The target is a thioredoxin domain-containing protein from Gammaproteobacteria: MNTQTKKRWGSWLIYIVLFIAVMLGANWWKTRDALSGNLSEFSGKLMNGSSFTIAAFSGKPVLFHFWATWCPICDLGMDTIESISHDYPVISVASWSKGQTEVKAYMLENQLTFPVMLDNSGELAQTFGLKGVPASFILSPTGEITFVETGYSTEPGLRLRLWISTLQD

The starting design is a 66-residue minibinder: HHEDEAAAARRRFLRRLAATVAFALSLNRLLFPPPEEHAPGRYREILEEFVENFRYFLYAQFFDDD

Here is the predicted structure of the unmutated complex.
Amino acid sequence: MNTQTKKRWGSWLIYIVLFIAVMLGANWWKTRDALSGNLSEFSGKLMNGSSFTIAAFSGKPVLFHFWATWCPICDLGMDTIESISHDYPVISVASWSKGQTEVKAYMLENQLTFPVMLDNSGELAQTFGLKGVPASFILSPTGEITFVETGYSTEPGLRLRLWISTLQD
Amino acid sequence: HHEDEAAAARRRFLRRLAATVAFALSLNRLLFPPPEEHAPGRYREILEEFVENFRYFLYAQFFDDD
């Protein structure tokens, strides 16, 4: 046996650094085209038929969350999004999904109450510069996009960003 | 004897680098799947690729002895 084998555990730093660098680089590459700027004039129609304008949430940060019915990683985060929706305005977008019937069934089965926009074609997601789901845009109280998160996000992470966004106007 | 060990160590190092990159990229794709994965079977393929890459990564790091 080579004596270098017993030191393998102490030499793992290069593989850890490489792993982190690839993850960070891939995430950066995927978000480089994400929408930026102010969304206060953005408006849309929710699945329940009612309309909204981001300006109506003035004075509060907003979580704008993209997901899909077929996305298992999105499933893991739904309790977090529901929990946040009780404390902050949440608008969600069901992108690349099978349509209203499937999205309504998903929400009912999982006992989710946050508002949903339908984006079956993914056109809205593409306008926001997204290359996949899940993804979250956090808007400041004035409607400015302050954070963009792609992939799985933790509840403490999202709540911290929402809090920070409140301070940034 | 020493030349054999050096050649084996270089091969292991290169395999570990490749396995680490493949593992990271497949995990990234699993956690943020691209939009062309509209059918349920496509996400299962992404998951299977991740599992395969993770198993190979573990083998390359822990079980690939000379």
């Amino acid at each position: 046996m080579n004596t270098q084998t017993k030191k393998r555990w102490g030499s793992w730093l290069i593989y850890i650094v490489l792993f982190i660098a690839v993850m960070l680089g891939a995430n950066w590459w995927k978000t480089r085209d994400a929408l930026s700027g102010n969304l206060s004039e953005f408006s849309g129609k929710l699945m329940n038929g009612s309309s909204f304008t981001i300006a109506a949430f003035s004075g509060k940060p907003v979580l704008f969350h993209f997901w899909a019915t077929w996305c298992p990683i999105c499933d893991l985060g739904m309790d977090t999004i529901e929990s946040i929706s009780h404390d902050y305005p949440v608008i969600s977008v069901a992108s690349w999904s099978k349509g209203q019937t499937e999205v309504k069934a998903y929400m009912l089965e999982n006992q989710l109450t946050f508002p949903v926009m339908l984006d079956n074609s993914g056109e809205l997601a593409q306008t926001f510069g997204l290359k996949g789901v899940p993804a979250s845009f956090i808007l400041s109280p004035t409607g400015e996009i302050t954070f963009v998160e792609t992939g799985y996000s933790t509840e403490p992470g999202l709540r911290l960003r929402l809090w920070i966004s409140t301070l940034q106007d | 004897h020493h030349e054999d060990e050096a050649a084996a160590a270089r091969r292991r190092f290169l395999r570990r680098l490749a396995a680490t990159v493949a593992f990271a990229l497949s995990l990234n794709r699993l956690l943020f799947p691209p939009p062309e994965e509209h059918a349920p079977g496509r996400y299962r393929e992404i998951l299977e690729e991740f599992v395969e890459n993770f198993r190979y990564f573990l083998y390359a790091q822990f079980f690939d002895d000379d």

The site has two parts. One is a largely hydrophobic helical stretch of the target, from W12 to K30, which lies against the binder's first helix. The other includes target W70–I73, W96, K131–A135 and T150–Y152, and mainly meets the loop between the binder's helices. All structures and binding effects here are computed, and none has been measured.

## Design 1: R16→K

R16, in the binder's first helix, rests against target Y15, close to the like charge of target R8. With lysine, predicted binding is unchanged. K16 keeps the Y15 contact and is no longer close to R8, while binder F32 loses target P134. Either long, basic side chain seems to serve. The starting design remains the current lead.

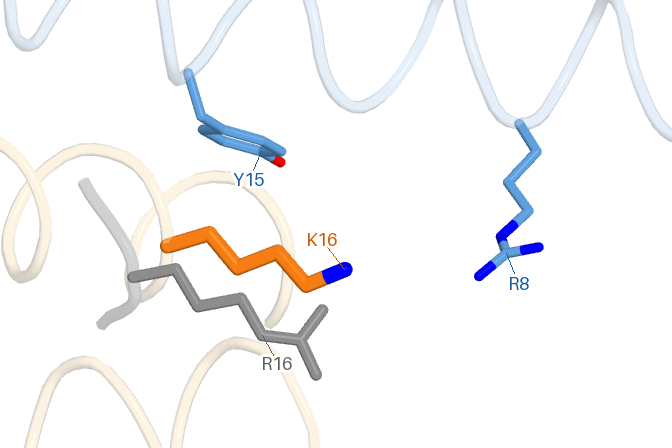
R16→K near target R8 and Y15, with the old side chain gray, the new one orange and target residues blue. Here and below, any dashes link polar atoms that lie close in one sampled model; the text follows the consensus of the predictions, so the two can differ.

## Design 2: F13→E and L27→V

In the first helix, F13 contacts target Y15, and L27 contacts target F19 and M23. The pair is predicted to be tolerated, with no gain, and is not kept. E13 only grazes Y15, but V27 still reaches both partners, suggesting that a smaller hydrophobe can cover that spot.

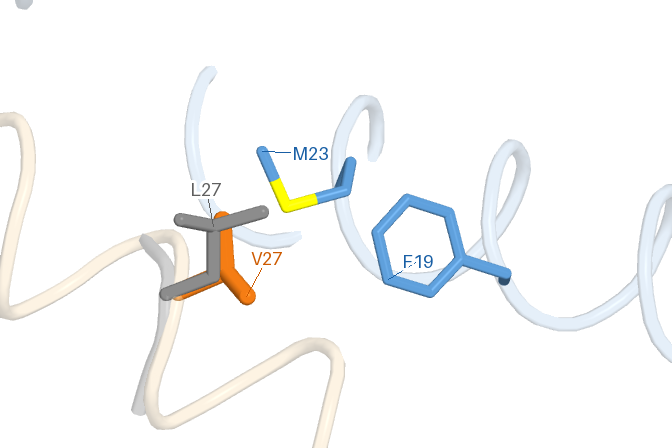
L27→V beside target F19 and M23.

## Design 3: F32→Q

F32, at the start of the binder's loop, lies against target K30, G132–P134, T150 and G151, and its backbone hydrogen-bonds to K30. Glutamine is predicted to improve binding and gives the new lead.

Q32 keeps most of those neighbors and hydrogen-bonds to K30 and the backbone of G132 and P134. Binder L31 also gains a backbone hydrogen bond with target Y152. The likely reason is that this pocket offers polar backbone groups, which an amide can satisfy and a phenyl ring cannot.

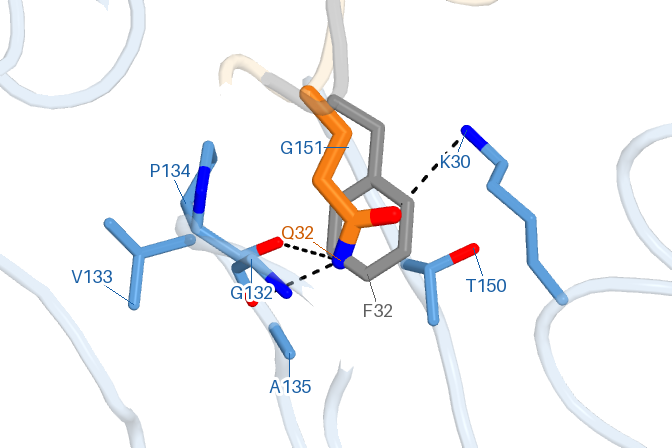
F32→Q among target K30, G132–A135, T150 and G151.

## Design 4: L31→H and P35→I

L31 ends the first helix with its backbone bond to target Y152, while loop residue P35 touches target W70 and W96. This design ranks lower and is dropped. H31 loses the bond and makes only faint contacts. I35 keeps W96 and trades W70 for K131 and G132, bonding to the K131 backbone. The losses may outweigh that gain, but neither edit is isolated.

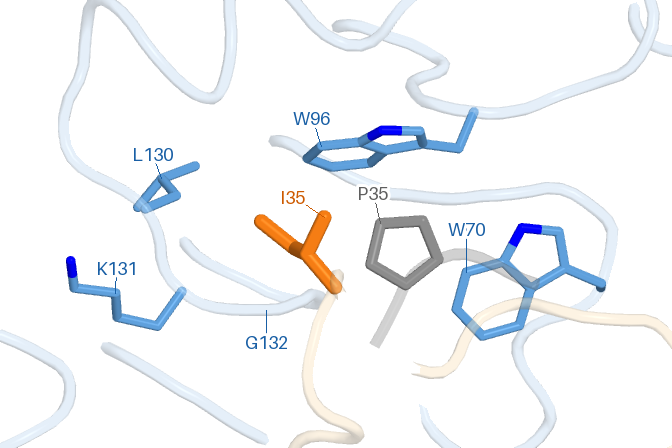
P35→I with target W70, W96 and L130–G132.

## Design 5: F62→W

F62, in the second helix, sits against target W12. Tryptophan leaves predicted binding about the same, so the lead stands. W62 keeps W12 and also reaches R8, but the extra ring surface apparently adds little.

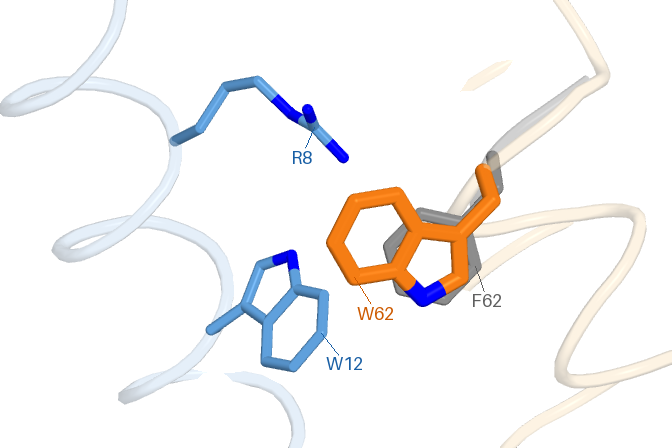
F62→W near target R8 and W12.

## Design 6: Y43→M

Y43, also in the second helix, leans on target P72. Methionine is disfavored by the calculation and is not kept. M43 still touches P72, so the difference may be one of fit: aromatic rings stack well on proline, and a flexible chain offers no flat face.

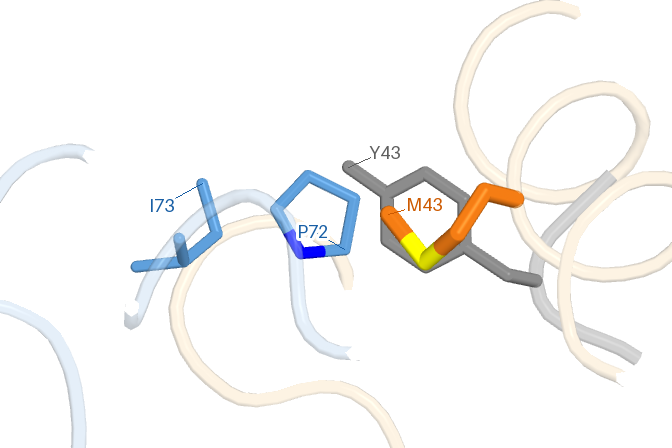
Y43→M beside target P72 and I73.

## Design 7: R16→Y

The current lead still has R16 against target Y15 and near R8. With tyrosine, predicted binding is sharply reduced, and the edit is discarded. Y16 touches Y15, but binder F13 no longer does, and the distant L31–Y152 backbone bond disappears. Since lysine is tolerated, a rigid, bulky ring may be shifting the helix where a flexible chain fits.

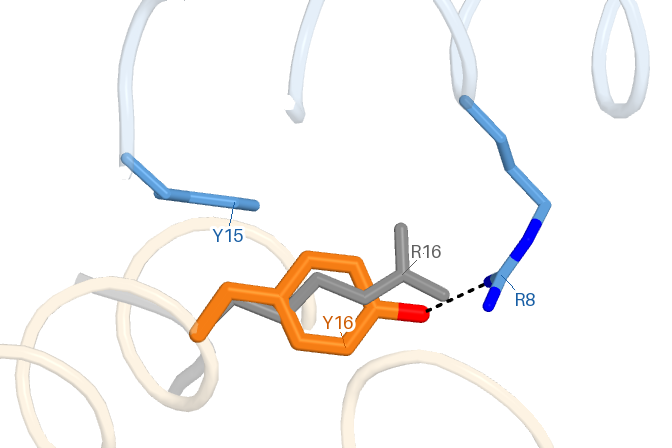
R16→Y near target R8 and Y15.

## Design 8: L31→R and E36→D

L31 bonds to the backbone of target Y152, and loop residue E36 touches target W70. Together these edits are predicted to impair binding, and both are dropped. R31 keeps its backbone bond and adds hydrogen bonds to the T150 and Y152 backbone. However, D36 only brushes W70, and binder N28 loses its bond to target N27. New hydrogen bonds do not guarantee a better prediction.

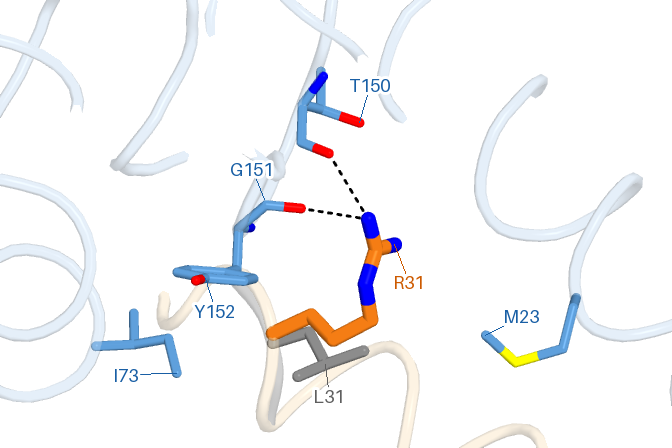
L31→R with target M23, I73 and T150–Y152.

## Design 9: A24→T and H38→F

A24, in the first helix, nestles among target F19, V22 and M23, while H38 in the loop just skims target W96. The calculation disfavors this pair, leaving the lead as it is. T24 keeps the same neighbors and F38 meets W70, but binder T20 loses F19. A branched residue at 24 may crowd the helices, though F38 could also be responsible.

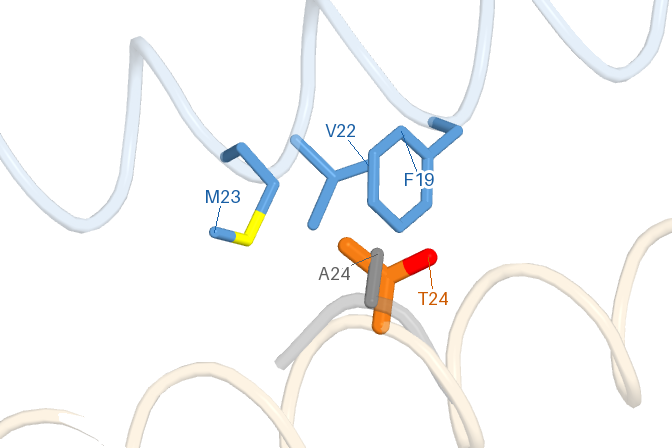
A24→T among target F19, V22 and M23.

## Design 10: P34→R and P35→Q

In the loop, P34 lies loosely near target W70, K131 and G132, and P35 contacts W70 and W96. Replacing both is predicted to be damaging, so the prolines stay. Neither new residue touches W70, although Q35 keeps W96 and bonds to the K131 backbone. Removing adjacent prolines may also loosen the loop.

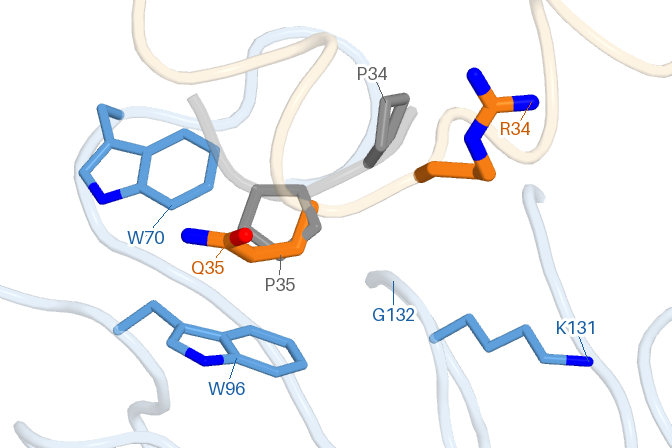
P34→R and P35→Q near target W70, W96, K131 and G132.

## Design 11: P34→S

Here only P34 changes, with its faint contacts to target W70, K131 and G132. Serine ranks lower and is set aside. Its contacts are just as faint, so they do not explain the result; a small, flexible residue may hold the loop's shape less well.

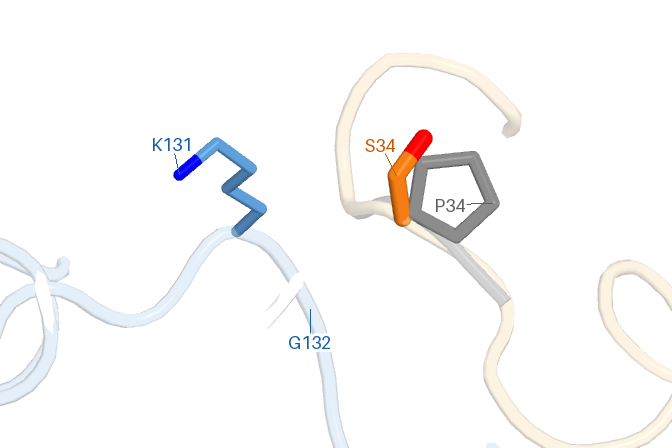
P34→S near target K131 and G132.

## Design 12: Q61→P

Q61, late in the second helix, touches target Y15 and hydrogen-bonds through its backbone to R8. Predicted binding is reduced with proline, which is not kept. P61 has no lasting contact with the target. Proline lacks a backbone NH and probably distorts this end of the helix.

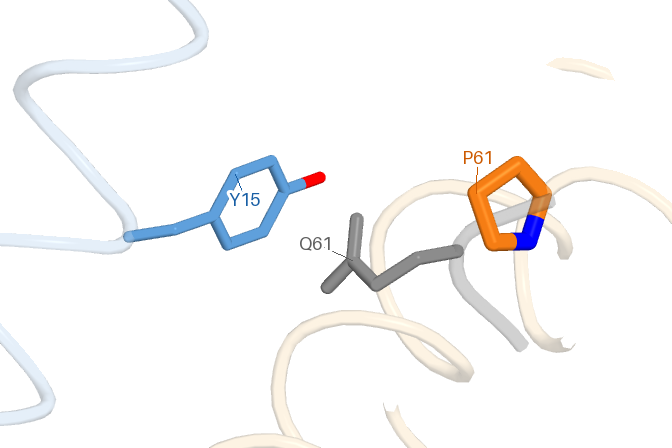
Q61→P near target Y15.

## Design 13: E36→D

E36, which contacts target W70, is now changed alone. The edit is predicted to impair binding and is dropped. D36 loses W70, and the L31–Y152 bond goes too. The charge is the same, so glutamate's extra reach probably matters. This edit could account for the result of design 8, leaving the effect of R31 unresolved.

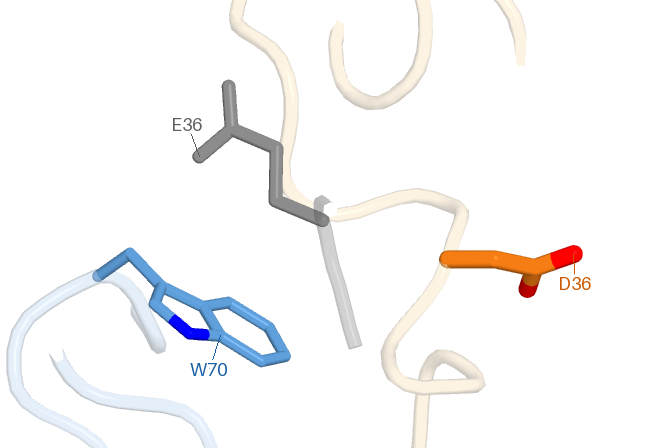
E36→D near target W70.

## Design 14: F13→V and F23→L

These first-helix phenylalanines contact target Y15 and F19, respectively. The design ranks below the current lead, which stands. V13 scarcely reaches Y15, while L23 keeps F19. Because design 2 tolerates a weakened contact at 13, losing the ring at 23 is the likelier cause, though it is not tested alone.

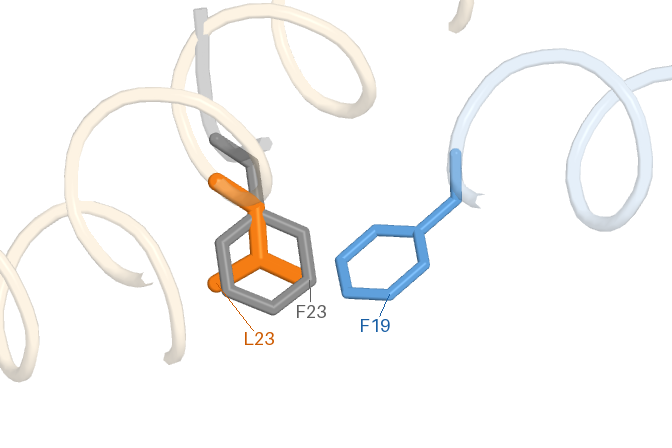
F23→L beside target F19.

## Design 15: P33→L

Loop residue P33 touches target W70 and I73 and forms a backbone hydrogen bond with V133. Leucine is predicted to be advantageous, and this design becomes the current lead. L33 keeps W70 and the V133 bond while contacting C71 in place of I73, and binder Q32 gains a hydrogen bond to target T150. The longer side chain probably fills this hydrophobic patch better.

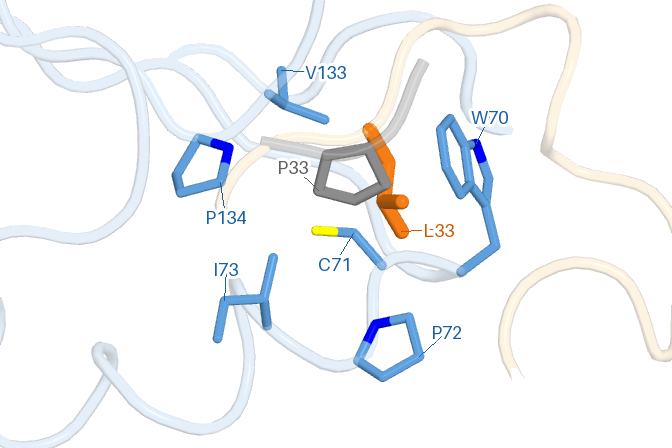
P33→L with target W70–I73, V133 and P134.

## Design 16: P34→T and E37→D

P34 has only glancing contacts with target W70, K131 and G132, and its loop neighbor E37 has no persistent partner. The pair is favored by the calculation, and both edits are kept. T34 is as loosely engaged as proline, D37 grazes W70, and Q32 lies less snugly against T150. These contacts do not explain the gain, and neither edit can be credited alone.

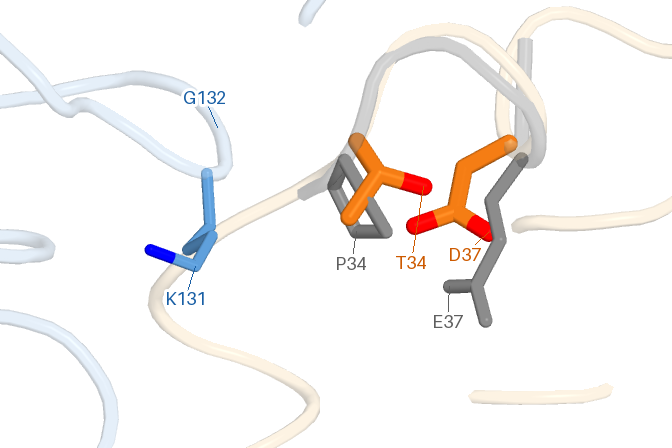
P34→T and E37→D near target K131 and G132.

## What the target wants

Design 16 is the best overall, carrying F32→Q, P33→L, P34→T and E37→D: HHEDEAAAARRRFLRRLAATVAFALSLNRLLQLTPEDHAPGRYREILEEFVENFRYFLYAQFFDDD

It ranks far higher than the start in predicted binding, and its interface is modelled with confidence.

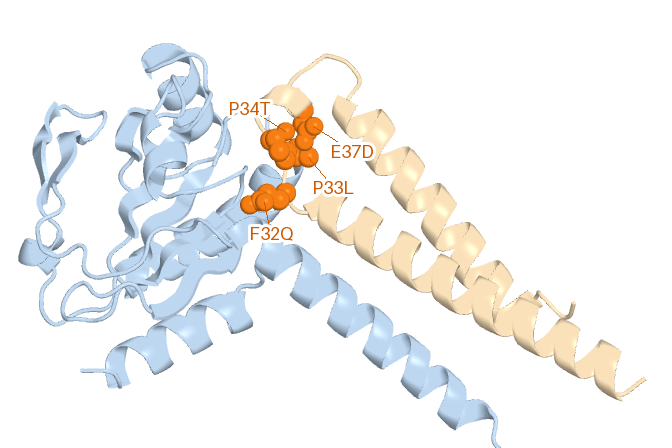
The final complex, with the target pale blue, the binder pale orange and side chains that differ from the start as orange spheres.

The predictions favor a largely hydrophobic first helix against target Y15, L18, F19, V22 and M23, using binder L17, T20, V21, F23, A24, L25 and L27, with N28 bonding to target N27 and K30. Binder position 16 suits arginine or lysine. In the second helix, aromatic side chains suit position 43, against target P72, and position 62, against W12.

The clearest predicted gains lie in the binder's loop: glutamine at 32 for the target's polar backbone groups, and leucine at 33 for W70 and C71. L31, P35 and E36 are worth keeping, though only E36 is tested alone. T34 and D37 are supported only as a pair, alongside L33.

The calculations argue most strongly against tyrosine at 16, and also against serine at 34, aspartate at 36, methionine at 43 and proline at 61.